Nanobody variants against a NIPSNAP domain-containing protein

The target is a NIPSNAP domain-containing protein from Bacteroidota.

Target sequence: MAFHNKETSIESPIHQLRIYQVPKENRMVFHERFRDHAHRIMKKYGFNIVSIWESNFNNKVEFVYLLEWKDKKTMENAWKNFMADQEWKDIKKESSKIHGTFVENIEDRTLMLTDYSPQKKLLKE

Starting nanobody, numbered sequentially along the chain: DVQLVESGGGLVQPGGSLRLSCAASGRTDDIRSMGWFRQAPGKEREFVVAILVSAGGDDAVSLEGRFTISRDNAKNTVYLQINSLRPEDTAVYYCASSVKSNRIGKEAIKYMDYWGQGTLVTVSS

Here is the predicted structure of the unmutated complex.
Amino acid sequence: MAFHNKETSIESPIHQLRIYQVPKENRMVFHERFRDHAHRIMKKYGFNIVSIWESNFNNKVEFVYLLEWKDKKTMENAWKNFMADQEWKDIKKESSKIHGTFVENIEDRTLMLTDYSPQKKLLKE
Amino acid sequence: DVQLVESGGGLVQPGGSLRLSCAASGRTDDIRSMGWFRQAPGKEREFVVAILVSAGGDDAVSLEGRFTISRDNAKNTVYLQINSLRPEDTAVYYCASSVKSNRIGKEAIKYMDYWGQGTLVTVSS
């Protein structure tokens, strides 16, 4: 078996998996807030959403989305800026006042593609 | 190898506000999440509010909008702001952290690795 040591890519992308447990009574308004506001504001700050899913797990609604980032620093800066956005802060405050809790649990996972993954980048150009 | 010290508890009037502090020391770079739980007499310990450290700051889940959390990254300190205090908020409030899990919310208690000794909040009737 012969191996060639060749120059690899400078950086591989980072993926971030977000799993939210959403109260059933707020399922629809959560989706409305994300679809109509969060997604748009995230895009303003360079978020790259690969896919957004809903599932039911253990009789709870789960909202799941996967992000792709150039590197960890880009990810951290984007989240910092997004969370500091005044429009987003106001939207969260008003919706929570009307509907109460939107999210009961959050899980966040950083993922790295393996070198045998079918694709090295999940977002198409 | 993380130590947590709460402060700021005391006697308050209904409708008032109180700010609790939790200072972390030791291997604080390992912290993935921090939060607050409370235990009223005769009740089980329950989730109040938590923040994901790995998500660049203010990504938080709270029991109710009356509870907010903020973090001073330079000091490894989190603050719990309790507004519109009610007699049923009387409890011992515990700071907790996880070094293994990026999970926050009602289900997070079983993932917390380190706990403070608690600070008593009493709301007079």

All structures and outcomes here are computed predictions, and no binding has been measured.

S54D/E107Q appears beneficial to predicted binding and becomes the template. In CDR2, Ser54 has no stable contact, whereas Asp54 forms a salt bridge with the target's helical Lys72, though near the like-charged Glu76. In CDR3, Gln107 keeps the old glutamate's contacts with target Asn105 and adds a hydrogen bond to target Gln21. The binder's Ala55 gains a hydrogen bond and its Asn102 loses one. Either change could be responsible.

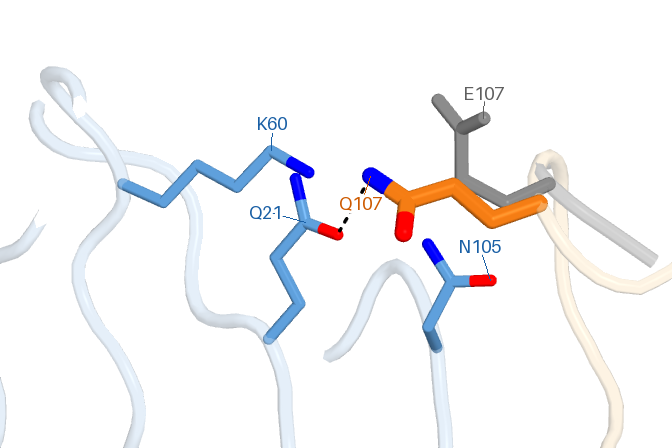
E107Q near target Gln21, Lys60 and Asn105, with the old side chain gray, the new one orange and target residues blue. Throughout, dashed lines are the polar contacts of just the one model drawn; only those that persist from model to model count as bonds in the text.

My guess from the model is that G57P greatly weakens binding. Gly57 in CDR2 only grazes target Trp79, Lys80 and Met83. Proline rests against target Arg18, Trp79 and Met83, but the binder's Ala55 loses its backbone hydrogen bond to target Gln16. The loop may need glycine's flexibility more than extra packing.

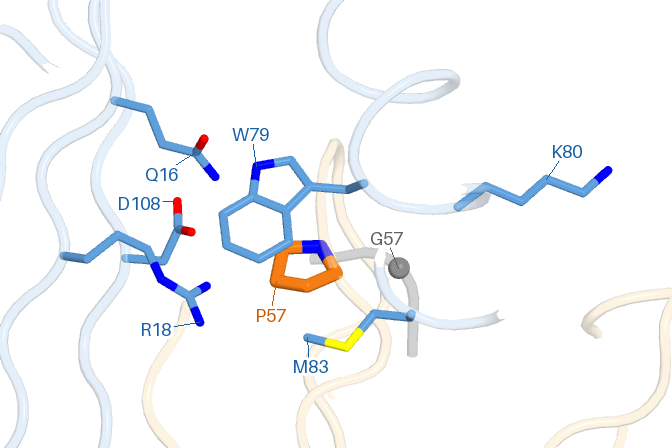
G57P with target Arg18, Trp79, Lys80 and Met83.

In terms of predicted binding, R103I is an improvement over the template, and it is carried forward. Arg103 in CDR3 pairs with target Glu107 but also lies near the positive target Arg109. Isoleucine still packs against Glu107, and the binder's Lys106 gains a salt bridge with target Glu104. Relief from repulsion may outweigh the lost charge pair.

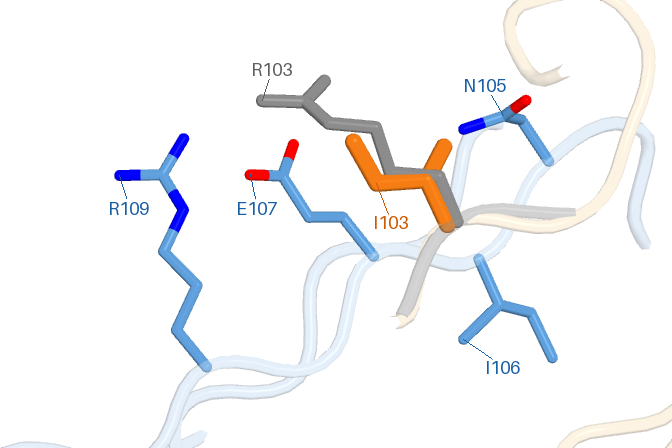
R103I with target Glu107 and Arg109.

Next is R32I, and the computed verdict is a large loss. Arg32 in CDR1 has no steady partner on the target. Isoleucine brushes target Met83, and the nanobody adopts a different pose, which these contacts do not explain.

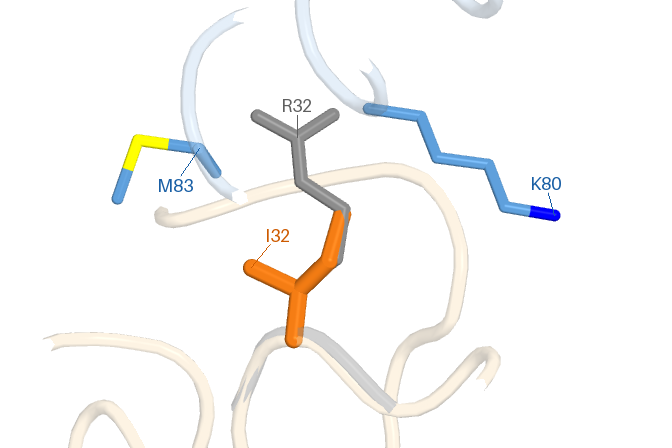
R32I near target Lys80 and Met83, with the old binder laid onto the new pose.

The predicted affinity of the N102L variant comes out far behind the template's. Asn102 in CDR3 lies against target Asp108, with a hydrogen bond between their backbones. With leucine, the model cannot place the nanobody reliably. A purely hydrophobic side chain may be a poor neighbour for that carboxylate.

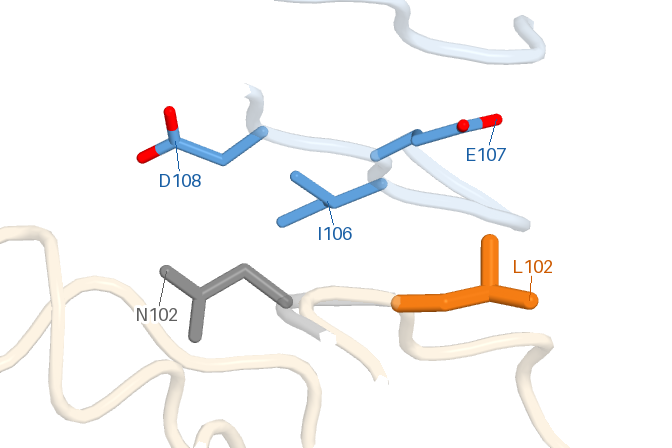
N102L with target Ile106, Glu107 and Asp108.

Our model suggests that G57F/G105S strongly hinders recognition of the target. Both glycines make only glancing contact. Phe57 packs against target Tyr20 and Trp79, and Ser105 in CDR3 hydrogen-bonds to target Asn105. However, the pose shifts: the binder's Lys106 loses its salt bridge to target Glu104, and both Lys106 and Gln107 lose backbone hydrogen bonds to target Asn105. The new contacts seem to displace more useful ones.

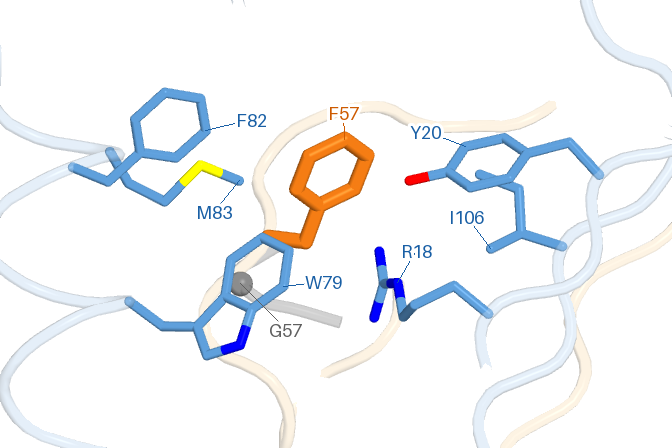
G57F near target Tyr20 and Trp79, with the old binder laid onto the new pose.

G56M/I104P appears highly detrimental to predicted binding. In the template, Gly56 in CDR2 skims target Arg18, Trp79 and Met83, while Ile104 in CDR3 packs against target Ile106 and bonds to it backbone to backbone. The variant has no reliable pose. Proline lacks a backbone NH and could disrupt that pairing, while methionine could crowd the helix.

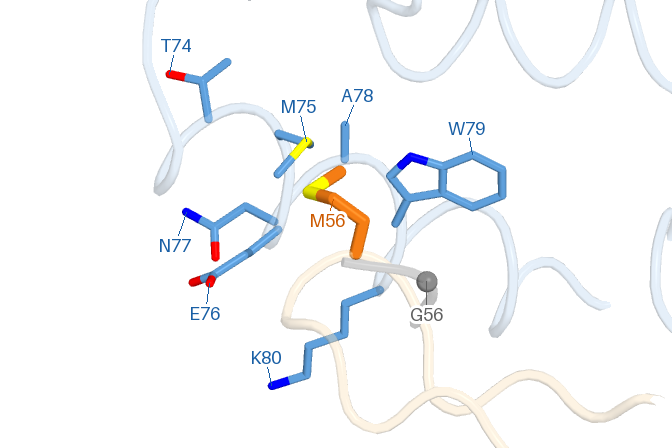
G56M near target Glu76, Trp79 and Lys80, with the variant laid onto the earlier design's pose.

I expect from the model that I104L weakens binding. Leucine preserves isoleucine's contacts with target Ile106 and adds a backbone hydrogen bond to target Asn105. Yet the binder's Lys106 loses its backbone bond and salt bridge to target Glu104, and framework Val61 loses contact with target Val103. Isoleucine's β-branching, which favours an extended backbone, may keep the loop better aligned.

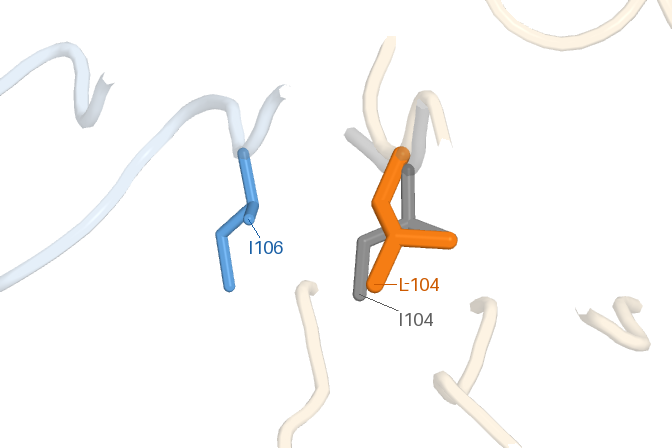
I104L with target Ile106.

For modelled binding, L52I is a step backward from the template. Leu52 in CDR2 lightly touches target Arg18, Ile106 and Asp108, while isoleucine packs more firmly against Ile106. The contacts offer no clear reason for the decline.

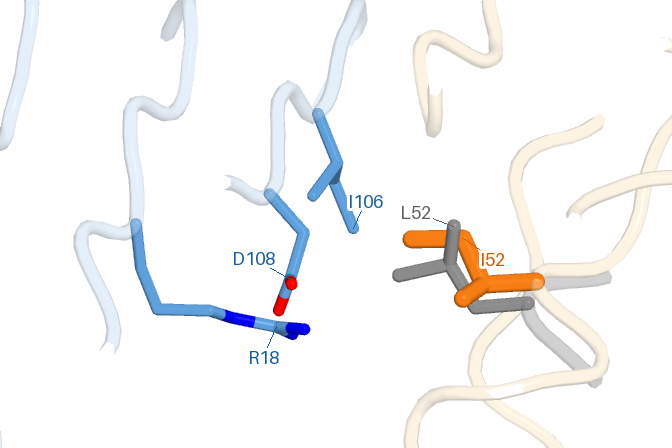
L52I with target Arg18, Ile106 and Asp108.

For D54Y/N102H, the computed verdict is a large loss. Tyr54 hydrogen-bonds to target Gln16, Arg18 and Asp108 and packs against target Glu76, Trp79 and Asp108, but gives up aspartate's salt bridge to target Lys72. His102 retains asparagine's contacts with target Asp108 and adds a hydrogen bond to its backbone. The missing salt bridge may matter, although the two changes cannot be separated.

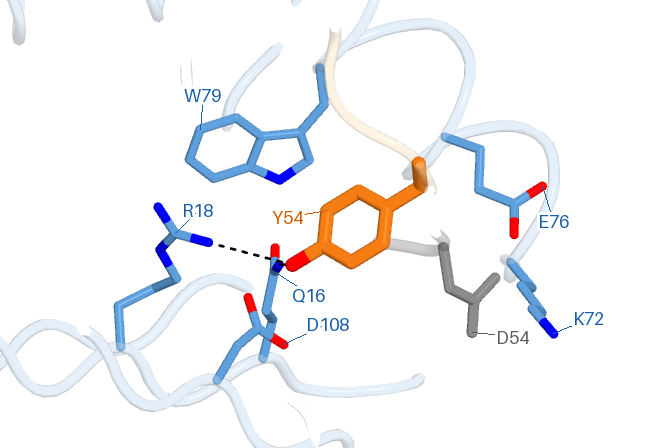
D54Y with target Gln16, Arg18, Lys72, Glu76, Trp79 and Asp108.

Set against the template, the predicted affinity of I104F/A108G comes out far behind. Ile104 normally pairs with target Ile106, and Ala108 in CDR3 just reaches target Asn105. No dependable pose emerges for the variant. The aromatic ring may fit poorly against the strand, or glycine may loosen the loop.

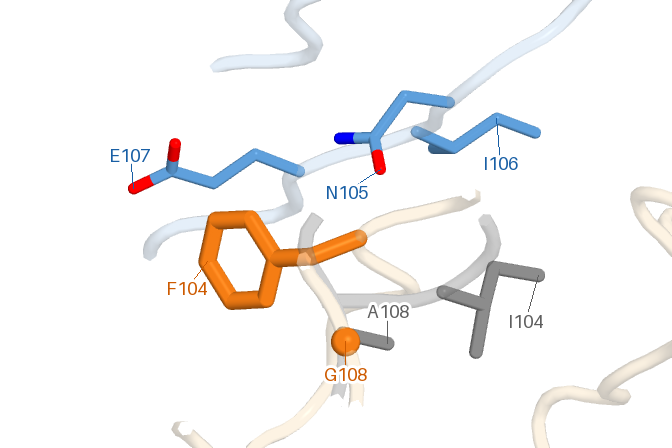
I104F/A108G near target Asn105, Ile106 and Glu107, with the variant laid onto the earlier design's pose.

The model suggests that G56E/G57A severely hinders recognition. Both glycines sit lightly against target Trp79 and Met83. Glu56 now packs against Met83, Ala57 has no lasting contact, and the binder's Asn102 regains a hydrogen bond to the backbone of target Asp108. As with the other replacements of these glycines, restricting the CDR2 backbone is a plausible cost.

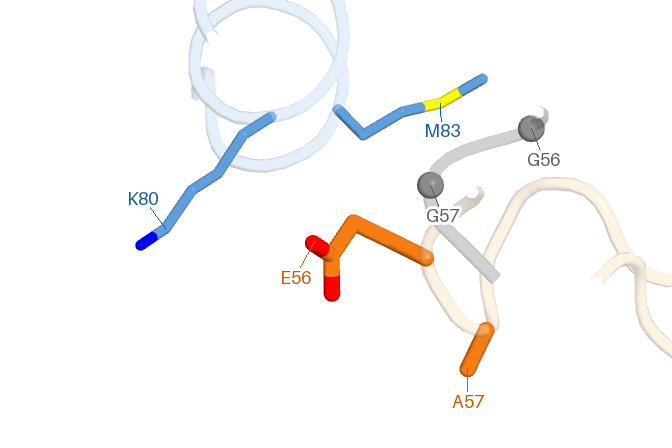
G56E/G57A near target Lys80 and Met83, with the old binder laid onto the new pose.

D59W appears very harmful to predicted binding. Asp59 in CDR2 forms a salt bridge with Arg18 on a target strand and rests against the target's helical Met83. Tryptophan removes the charge and adds considerable bulk, and the nanobody's placement becomes uncertain.

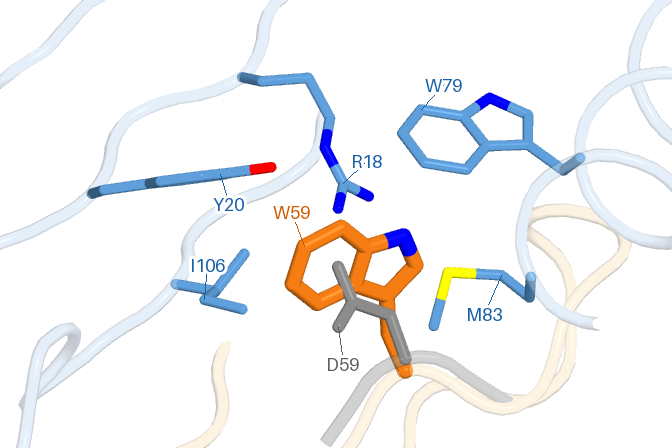
D59W with target Arg18, Tyr20, Trp79 and Met83.

My reading of the prediction is that D59Y greatly weakens binding. Tyrosine keeps the contact with target Met83 but cannot form the salt bridge to target Arg18, and the binder's Val61 loses its packing against target Val103 and Glu104. Both aromatic replacements point to a preference for a small acidic side chain here.

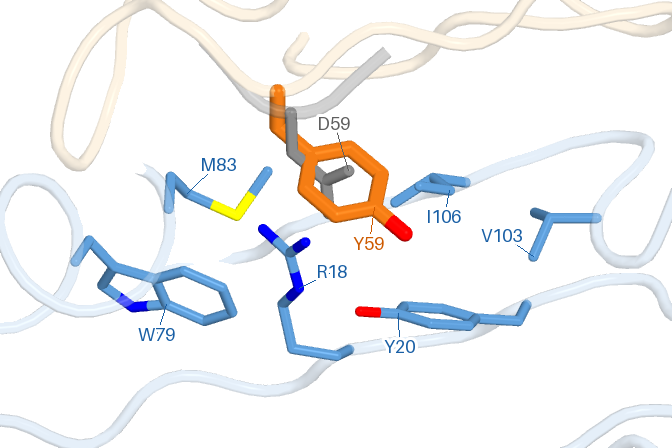
D59Y with target Arg18, Met83 and Val103.

In predicted binding, D54R/I104E is a long step backward from the template. Arg54 finds no steady partner in place of the salt bridge to target Lys72. Glu104 on the binder loses isoleucine's contacts with target Ile106 and sits near the negative target Glu107. The binder's Asn102 also comes away from target Asp108, and its Arg32 approaches target Lys72. Charge mismatches probably contribute, despite some new CDR2 packing on the helix.

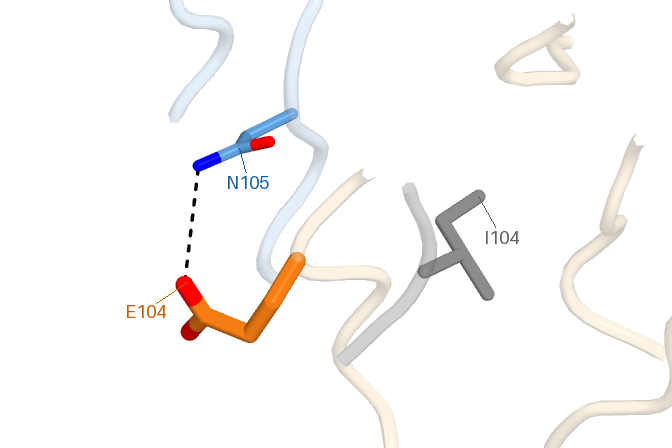
I104E near target Asn105, with the old binder laid onto the new pose.

For R32K/N102R, the computed verdict is a gain, and the variant becomes the template. Lys32, like the arginine before it, has no stable target contact. Arg102 keeps asparagine's contacts with target Asp108, adds a salt bridge to it, and makes new hydrogen bonds to its backbone and to target Thr110. Charge complementarity there is a plausible explanation, though neither change is tested alone.

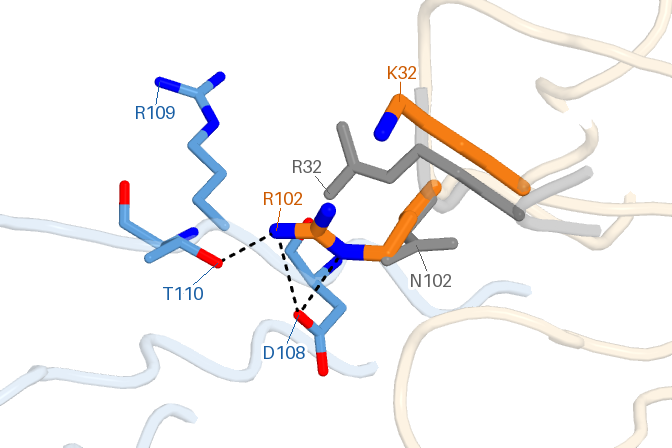
R32K/N102R with target Asp108, Arg109 and Thr110.

The best design overall carries R32K/S54D/N102R/R103I/E107Q. It is predicted to bind far better than the starting nanobody, with a confidently modelled interface.

Final sequence: DVQLVESGGGLVQPGGSLRLSCAASGRTDDIKSMGWFRQAPGKEREFVVAILVDAGGDDAVSLEGRFTISRDNAKNTVYLQINSLRPEDTAVYYCASSVKSRIIGKQAIKYMDYWGQGTLVTVSS

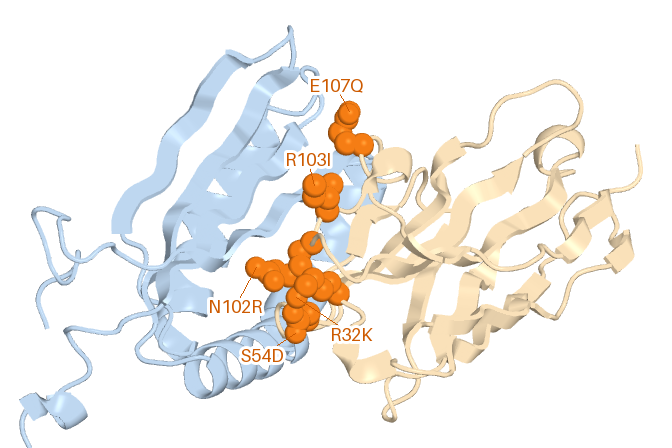
The final complex, with the target pale blue, the binder pale orange and side chains that differ from the start as orange spheres.

The predictions favor a CDR3 that follows the target strand from Glu104 to Asp108, with backbone hydrogen bonds from binder positions 102, 104, 106 and 107. The preferred side chains are arginine at 102 for target Asp108 and Thr110, uncharged isoleucine at 103 near target Arg109, isoleucine at 104 opposite target Ile106, lysine at 106 for target Glu104, and glutamine at 107 against target Asn105. Outside CDR3, they favor Asp59 for target Arg18 and the hydrophobic Val61 against target Val103, Glu104 and Ile106. Asp54 is worth keeping on weaker evidence, since it is only ever changed alongside another residue and its salt bridge is not among the final design's main contacts.

The predictions argue against aromatics at binder position 59, leucine at 102, isoleucine at 32 or 52, and replacing Ile104 or the glycines at 56 and 57, though several of those replacements appear only in pairs. Extra contacts alone often fail to help, and preserving the backbone pairing while matching charges seems to matter more.